Target, a thiamine-binding protein domain-containing protein (possibly just one domain of it): MEASVAIQVLPQFVESTEEVVRIVDEAIAYIQSEFPDAYVGPFETTIQGEYDHCMKVVAEVNRIVVAAGAPEVATYVKIFFAPEKGVLTTEEKITKYHLDEK

Starting antibody Fv: VH: EVQLQQSGPELVKPGASVKISCKASGYIISKYGMNWVKQSPEKSLEWIGEMISGIDYLTYNQNFKAKATLTVDQSSSTAYMQLKSLTSEDSAVYYCARRHYGVGRYLSQILDVWGTGTTVTVSS VL: DIQMTQSPASLSASVGATVTITCRTSENINGYLAWYQQRQGKSPQLLVYAASKLADGVPSRFSGSGSGTQYSLKINSLQSEDVARYYCQHKHLRTLTFGGGTQLEIK

Predicted structure:
């Protein structure tokens, strides 16, 4: 795995809290459809994968938020890029991100 | 073994609706994307949409948003596609097909298991 | 949307021949291309993914290649059981797109 990416979409100029939640849930479902192992946190959704695929998903999620009814979106992205190692095994990836599961 | 068994042929009148079933066995239906594909009499393939019932994810090809409705009954492990307001242009073979959630992005881009196909014929 | 142009639309060849089917895309798809085989009266089956990787159980006489906007499926030592229709496919974000298909026959 080349990258670990955290994504937070903030729909702008949406008329109600209920619509904001619906739009954010639609974005999260899309991310999960591309990364079944996505970790949905209280502030952001974290994905791991090939860098170019992660960045395509970041770009598409903005279009999804706008298409779902938000006139504008602010999107915050954190990227950890480590291309030299190549793709991590599933076990190596899980251990790295689940060290405090006990 | 993973299998997708579809309902049998349908002969329907113009303007009617039809509901096609796709029963999944050998895997948990809610954990994968169930896709539907139209094969025209001219043998072209056209993707209709995808549903992932475990995450409430549903997306349609724009050409089919007013035509098709996709659902999944997790308890019976069965996916459904309803086609409404049928015309002769809807006469085709319809397939369900599973999108693979595997290791790496390459395998998540393909339809790895296809259903048996359901022929829909709209009478004139 | 990505356009997928398959050629030829049909071809006929003798058992033992080598044949090549091509799939051209309207933009770079970075090797994310699959090939499917559909025998008469059967459902499609995955043949190749990631442009060049054979699906499990696929004979080694099949090979995929290509990059960018041009991809090929090659069948060496054509067998009578290879009579089928072949489709390329790409998934661009949420949308799946298929080529028009190529009908392969034996002379």
């Amino acid at each position: 795995m080349e990258a670990s990416v955290a994504i937070q979409v903030l729909p702008q100029f949406v008329e109600s809290t209920e619509e904001v939640v619906r739009i954010v849930d639609e974005a999260i479902a899309y991310i999960q459809s591309e990364f079944p192992d996505a970790y949905v946190g209280p502030f952001e959704t974290t994905i791991q994968g090939e860098y170019d695929h992660c960045m395509k998903v970041v770009a598409e999620v903005n279009r999804i938020v706008v298409a779902a009814g938000a006139p504008e979106v602010a999107t915050y992205v954190k990227i950890f890029f480590a291309p030299e190692k190549g793709v991590l095994t599933t076990e190596e990836k899980i251990t790295k991100y689940h060290l405090d599961e006990k | 073994e993973v299998q997708l068994q579809q309902s049998g042929p349908e002969l329907v009148k113009p303007g009617a609706s039809v509901k096609i079933s796709c029963k999944a066995s050998g895997y948990i239906i809610s954990k994968y994307g169930m896709n539907w594909v139209k094969q025209s009499p001219e043998k072209s393939l056209e993707w209709i949409g995808e549903m992932i019932s475990g995450i409430d994810y549903l997306t349609y090809n724009q050409n089919f948003k007013a035509k098709a409705t996709l659902t999944v009954d997790q308890s019976s492990s069965t996916a459904y596609m309803q086609l409404k307001s049928l015309t002769s242009e809807d006469s085709a073979v319809y397939y369900c097909a599973r999108r693979h959630y595997g290791v790496g992005r390459y395998l998540s881009q393909i339809l790895d298991v296809w259903g048996t196909g359901t022929t829909v014929t709209v009478s004139s | 949307d990505i356009q997928m142009t398959q050629s030829p639309a049909s071809l006929s060849a003798s058992v033992g021949a080598t044949v090549t089917i091509t799939c051209r895309t309207s933009e770079n798809i970075n090797g994310y291309l699959a090939w499917y085989q559909q025998r008469q009266g059967k459902s499609p089956q995955l043949l190749v993914y990631a442009a060049s990787k054979l699906a499990d159980g696929v004979p080694s006489r099949f090979s995929g290649s290509g990059s960018g906007t041009q991809y090929s499926l090659k069948i060496n030592s054509l067998q009578s059981e290879d009579v089928a229709r072949y489709y390329c496919q790409h998934k661009h974000l949420r949308t799946l797109t298929f080529g028009g298909g190529t009908q392969l026959e034996i002379k």

Read every effect on binding here as a prediction, drawn from structures that are themselves computed rather than measured. Numbering runs sequentially along each chain. Antibody residues are labeled heavy or light, and all others belong to the target.

The site is mostly helical and rich in acidic side chains. One stretch runs from Glu26 through Ala29, Tyr30, Gln32, Ser33 and Glu34 into a loop at Phe35 and Pro36. Another runs from Glu50, in a loop, along a helix bearing Asp52, His53, Lys56, Glu60, Arg63 and Ile64.

At the start, heavy Ile52, Ile55, Tyr57 and Tyr101 gather around Ser33, whose backbone hydrogen-bonds to heavy Arg99, and heavy Arg105 reaches His53. Light Tyr32 hydrogen-bonds to Glu50, light Lys91 pairs with Glu34, and light Leu93 and Arg94 lie near Glu60, with which the arginine forms a salt bridge.

## Light L96F

Light Leu96, in CDR-L3, has no persistent contact with the target. With L96F, predicted binding goes up, and this variant becomes the running best.

The phenylalanine makes no lasting contact either, so the gain has no direct explanation; the ring may help support the loop. Some contacts elsewhere differ in this model: light Arg94 now pairs with Glu26, and light Tyr32 rests on Lys56.

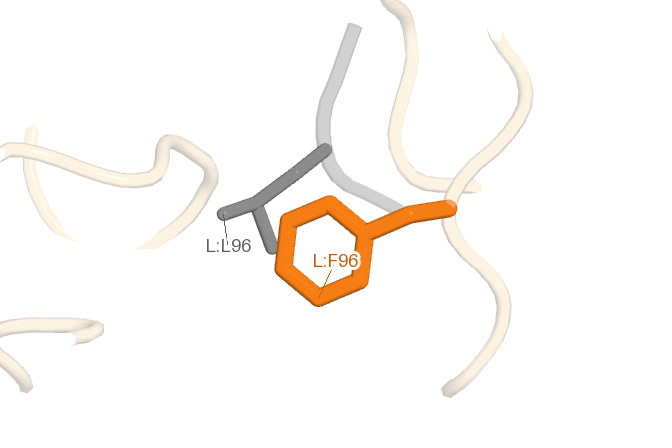
Light L96F, with no target residue near enough to draw; in the close-ups the old side chain is gray, the new one orange and target residues blue. Dashes in these pictures mark polar contacts in a single prediction; the text counts only contacts that most of the models share.

## Heavy G102I

Heavy Gly102, in CDR-H3, forms a backbone-to-backbone hydrogen bond with Glu34. Under G102I, computed affinity goes down, and the glycine stays.

The isoleucine lies against Pro36, but the hydrogen bond is gone. A branched side chain probably restricts a backbone that needs glycine's freedom to approach the target.

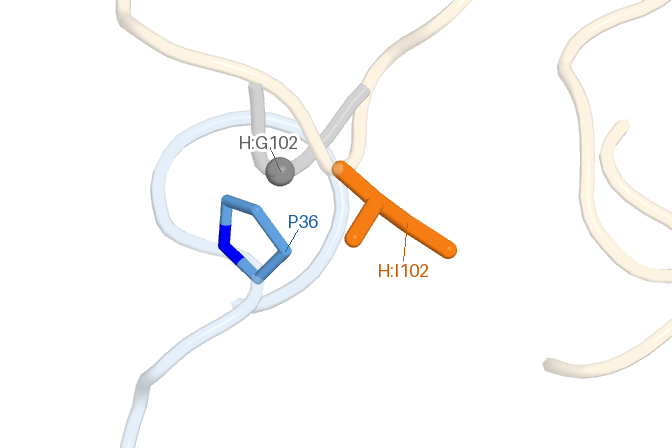
Heavy G102I beside Pro36, with the old binder overlaid on the new pose.

## Heavy V103G

Next along the loop, heavy Val103 has no regular partner on the target. The predicted effect of V103G is neutral, and the running best is unchanged.

The glycine finds no partner either, and heavy Arg105 stops packing against His53. The valine side chain seems to contribute little here.

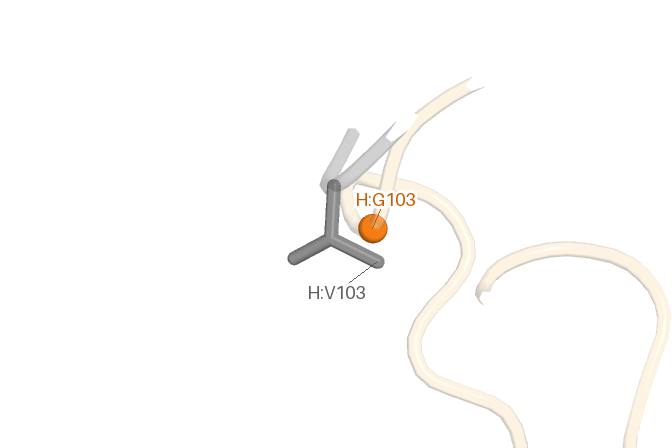
Heavy V103G, with the old binder overlaid on the new pose and no target residue within drawing range.

## Heavy G102A + light R94N

This variant changes heavy Gly102, with its backbone bond to Glu34, and light Arg94, which pairs with Glu26 and lies across Tyr30 and Ile64. Swapped into the running best, the pair impairs modeled binding and is dropped.

The antibody adopts a different pose. The alanine holds no contact, and the short, neutral asparagine only grazes Glu26. Either loss could account for the decline.

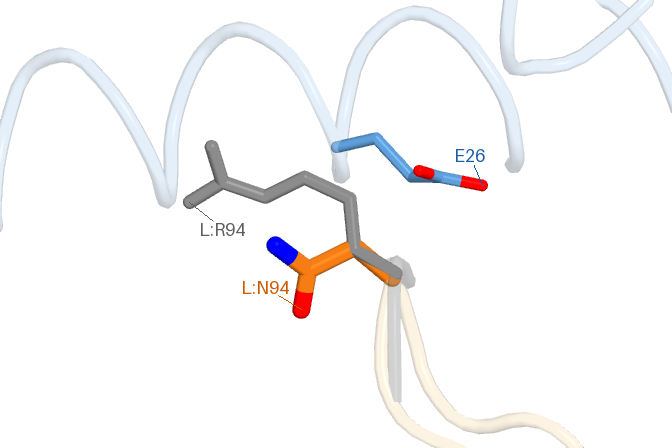
Light R94N near Glu26, with the old binder overlaid on the new pose.

## Heavy I55P + heavy R99L

Heavy Ile55, in CDR-H2, rests on Gln32, while heavy Arg99, in CDR-H3, bonds to the Ser33 backbone and forms a salt bridge with Glu34. The computed verdict is a large loss, and neither substitution is kept.

The variant cannot be placed reliably on the target. Leucine cannot supply arginine's polar bonds, and proline may distort CDR-H2, but their shares cannot be separated.

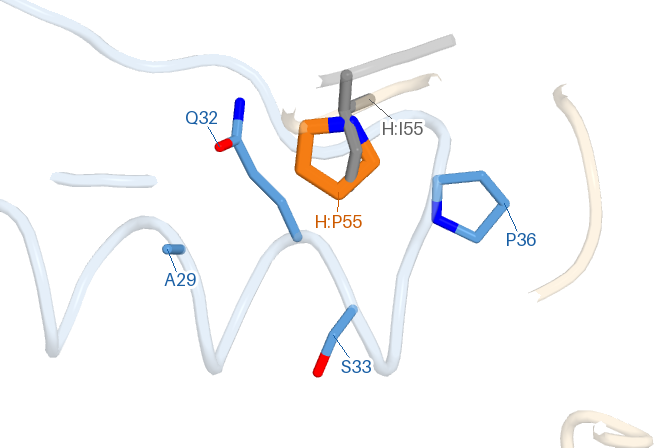
Heavy I55P overlaid on the earlier design's pose, with Ala29, Gln32, Ser33 and Pro36.

## Heavy G104Y

Heavy Gly104, in CDR-H3, just brushes Glu50 and His53. With G104Y, predicted binding stays about where it is, so the running best stands.

The pose shifts: the tyrosine reaches the target's Ile94 and His98, and heavy Val103 meets Asp37. These new contacts may simply offset the cost of moving.

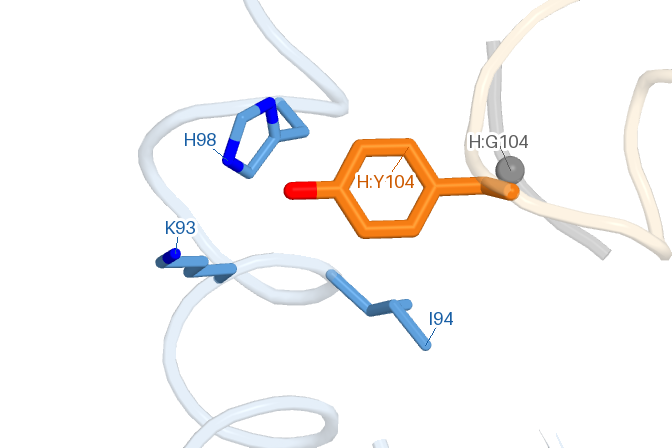
Heavy G104Y with the target's Lys93, Ile94 and His98, the old binder overlaid on the new pose.

## Heavy R105K

Heavy Arg105, also in CDR-H3, lies against Asp52 and His53. Under R105K, expected affinity falls, and the arginine is retained.

The lysine turns to Glu50 and forms a salt bridge there. Positive charge alone is evidently not enough; arginine's flat guanidinium group probably fits Asp52 and His53 better.

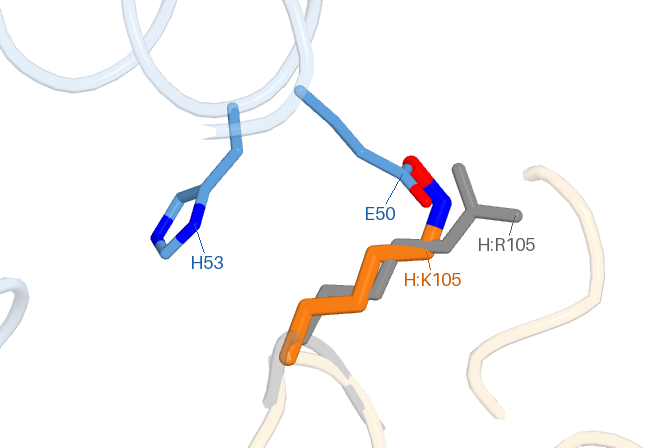
Heavy R105K with Glu50 and His53, the old binder overlaid on the new pose.

## Light Y32P

Light Tyr32, in CDR-L1, leans on Lys56. The effect of Y32P is unfavorable for predicted binding, and it is set aside.

No dependable pose emerges, so any reason is tentative. Proline removes an aromatic face suited to the lysine's aliphatic stem and may also bend the loop.

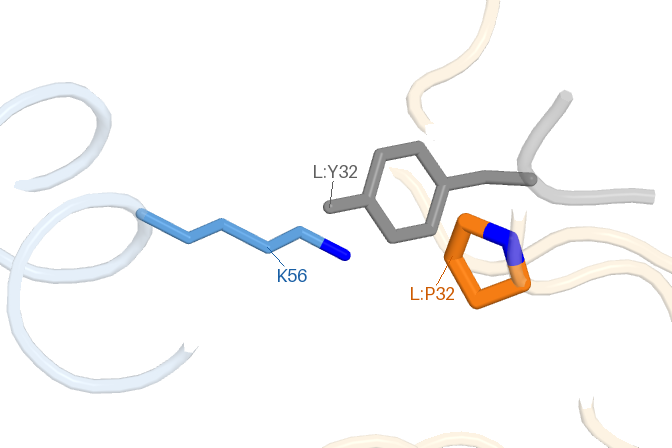
Light Y32P next to Lys56.

## Heavy R105Y

Here a tyrosine replaces heavy Arg105 against Asp52 and His53. Introduced into the running best, R105Y weakens modeled binding and is not carried forward.

The ring packs against His53 and Lys56 but leaves Asp52, and light Arg94 loses Tyr30 and Ile64. Taken with the lysine variant, this suggests that the position needs both a flat group and a positive charge.

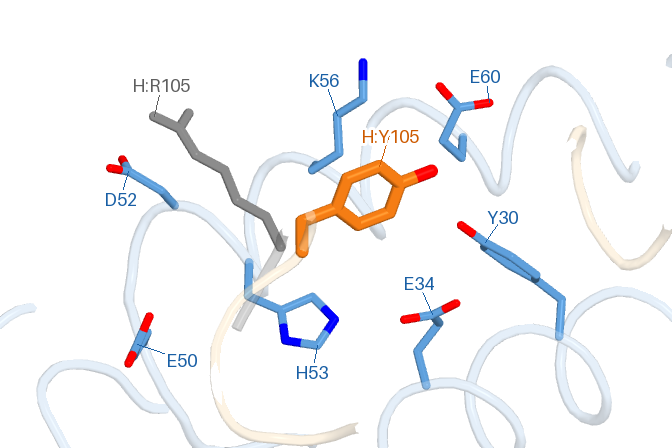
Heavy R105Y among Tyr30, Glu34, Glu50, Asp52, His53, Lys56 and Glu60.

## Heavy V103G + light G31K

Neither heavy Val103 nor light Gly31, in CDR-L1, keeps a contact with the target. The computed verdict is a large gain, and both substitutions join light L96F in the running best.

Neither new residue holds a contact, so direct interactions do not explain this. Since V103G alone was neutral, the lysine appears to make the difference, though it may need the glycine alongside it. Longer-range attraction to the acidic surface is one possibility.

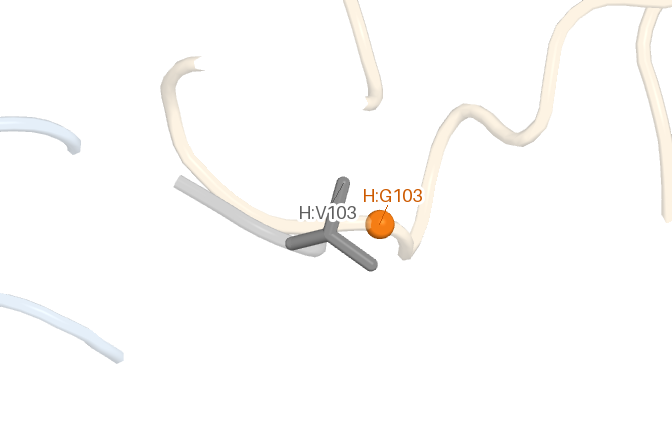
Heavy V103G, with no target residue close enough to show.

## Heavy G102D + heavy G104D

In the new running best, heavy Gly102 only skims Pro36, and heavy Gly104 skims Glu50 and His53. With aspartate at both positions, predicted binding goes down, and the glycines stay.

Heavy Asp102 packs against Pro36, while heavy Asp104 hardly reaches Glu50. Adding two carboxylates near Glu34 and Glu50 plausibly brings repulsion and costs loop flexibility, but neither substitution is tested alone.

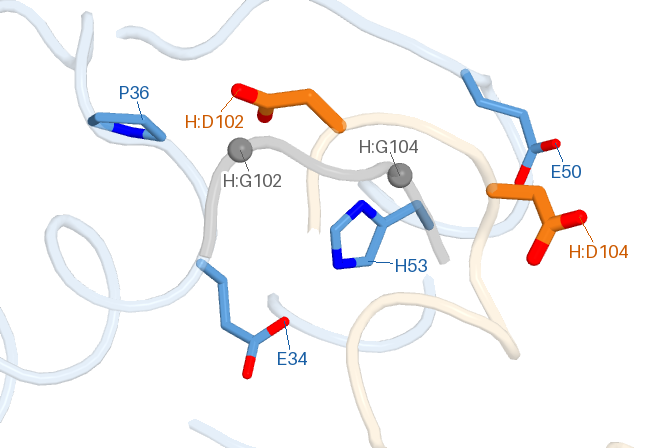
Heavy G102D + heavy G104D with Glu34, Pro36, Glu50 and His53.

## Light R94F

Light Arg94 combines its salt bridge to Glu26 with packing against Tyr30 and Ile64. Under R94F, computed affinity drops sharply, and the arginine remains.

The phenylalanine touches the same three residues, but in a different pose and without the salt bridge. The pose also changed in the variant carrying asparagine here, which suggests that the charge pair helps orient the antibody.

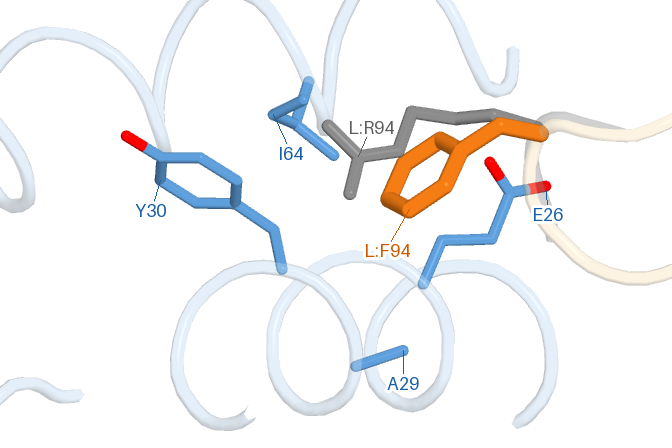
Light R94F with Glu26, Ala29, Tyr30 and Ile64, the old binder overlaid on the new pose.

## Heavy G104S + light L93F

Heavy Gly104 sits at the fringe of Glu50 and His53, and light Leu93, in CDR-L3, nestles against Glu60, Arg63 and Ile64. The combined effect on predicted binding is unfavorable, and the running best holds.

Both replacements keep the same neighbors. Heavy Ile55 gains Pro36 and heavy Ser108 bonds to His53, but heavy Tyr101 loses Ser33 and light Arg94 loses Ile64. The larger ring may crowd that arginine, though the serine could equally be responsible.

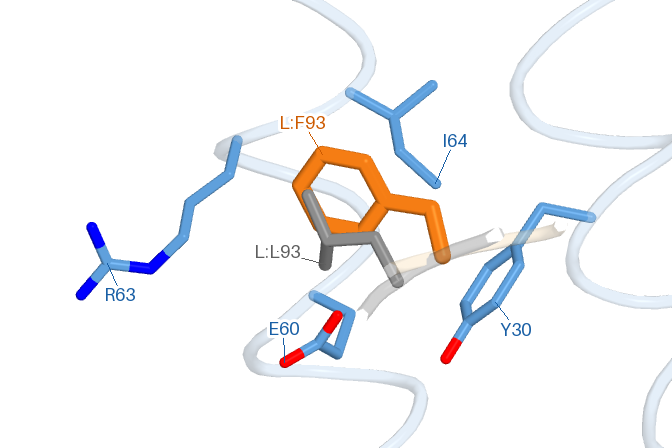
Light L93F with Tyr30, Glu60, Arg63 and Ile64.

## Light Y32K + light L93I

These substitutions replace light Tyr32, on Lys56, and light Leu93, on Glu60, Arg63 and Ile64. Placed in the running best, they severely impair modeled binding and are discarded.

The lysine forms a salt bridge with Glu50, and the isoleucine keeps only Glu60. Light Arg94 gains a bridge to Glu60, heavy Tyr57 meets Tyr30 and heavy Arg105 meets Glu50. However, the bridges from heavy Arg99 to Glu34 and from heavy Arg105 to Asp52 disappear. The new charge pairs apparently cannot replace the old network, and the cause could lie with either substitution.

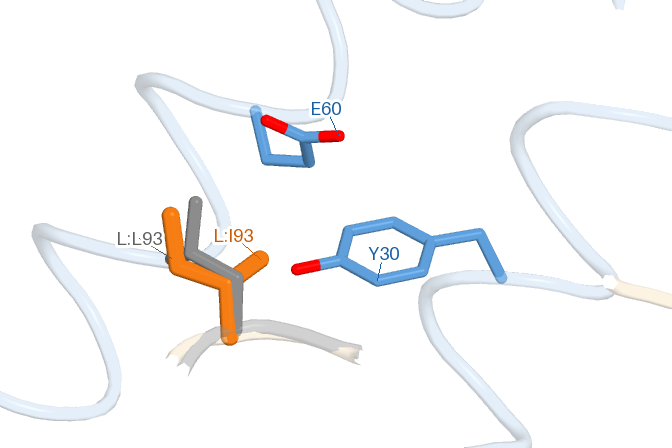
Light L93I with Tyr30 and Glu60, the old binder overlaid on the new pose.

## Heavy G104F

Heavy Gly104, in marginal contact with Glu50 and His53, now becomes phenylalanine. The computed verdict is a large loss, so the glycine is kept.

The ring scarcely engages either residue, and heavy Gly103 gains a backbone hydrogen bond to His53. These contacts do not explain the drop. Tyrosine was tolerated here, but in an earlier design and with a shifted pose, so the cost of bulk may depend on context.

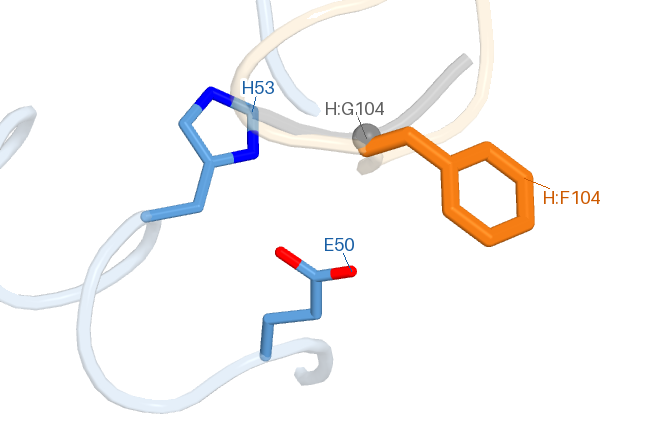
Heavy G104F near Glu50 and His53.

## Heavy I55S

Heavy Ile55 supplies CDR-H2's contact with Gln32. With I55S, predicted binding falls steeply, and the isoleucine stays.

The serine makes no lasting contact, and the pose shifts. Heavy Ile52 and Tyr101 both lose Ser33, and heavy Tyr57 loses Ala29. The isoleucine probably braces this whole cluster, which would also fit the loss in the proline-containing variant.

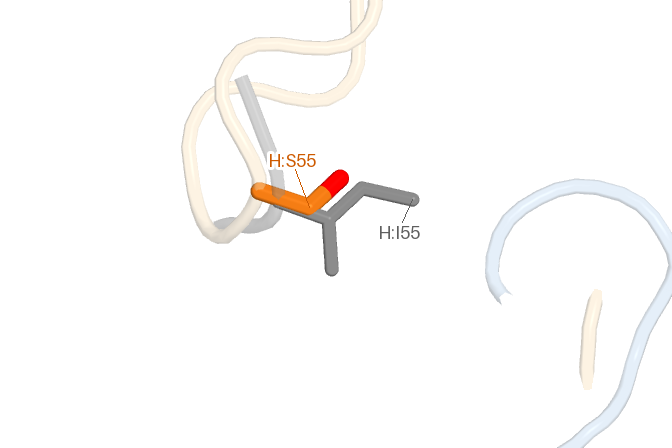
Heavy I55S, with the old binder overlaid on the new pose and no target residue near enough to draw.

## What the target wants

The best design overall carries heavy V103G + light G31K + light L96F: VH: EVQLQQSGPELVKPGASVKISCKASGYIISKYGMNWVKQSPEKSLEWIGEMISGIDYLTYNQNFKAKATLTVDQSSSTAYMQLKSLTSEDSAVYYCARRHYGGGRYLSQILDVWGTGTTVTVSS VL: DIQMTQSPASLSASVGATVTITCRTSENINKYLAWYQQRQGKSPQLLVYAASKLADGVPSRFSGSGSGTQYSLKINSLQSEDVARYYCQHKHLRTFTFGGGTQLEIK

It is predicted to bind far better than the starting antibody, with moderate confidence in the modeled interface. None of its three substitutions makes a steady target contact, so their effects are presumably indirect.

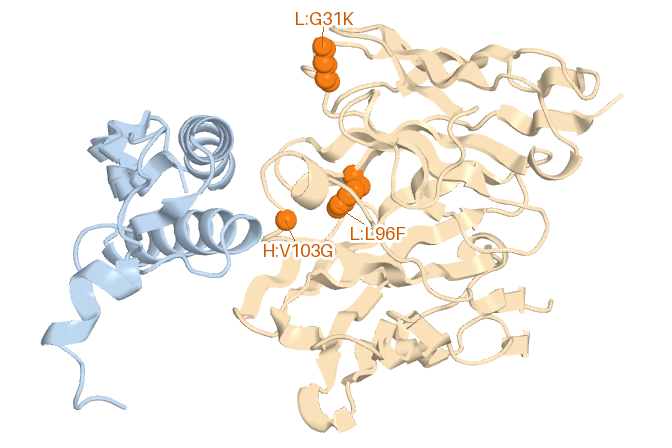
The final complex, with the target pale blue, the binder pale orange and the side chains that differ from the start as orange spheres.

The predictions favor well-placed positive charges against this acidic surface: light Arg94 on Glu26, heavy Arg105 on Asp52 and His53, and heavy Arg99 and light Lys91 on Glu34. Heavy Ser108 and Gln109 add hydrogen bonds to Glu34. The case for arginine is clearest at light 94 and heavy 105, where single substitutions lower predicted binding.

They also favor hydrophobic and aromatic packing along the helices. Heavy Ile55 on Gln32 appears to secure heavy Ile52, Tyr57 and Tyr101 around Ser33, while light Tyr32 covers Lys56 and light Leu93 fits Glu60, Arg63 and Ile64.

In CDR-H3, the models favor keeping glycine at heavy 102 and 104. They argue against acidic pairs in that loop, proline at light 32, a small polar residue at heavy 55, and trading established contacts for a salt bridge to Glu50.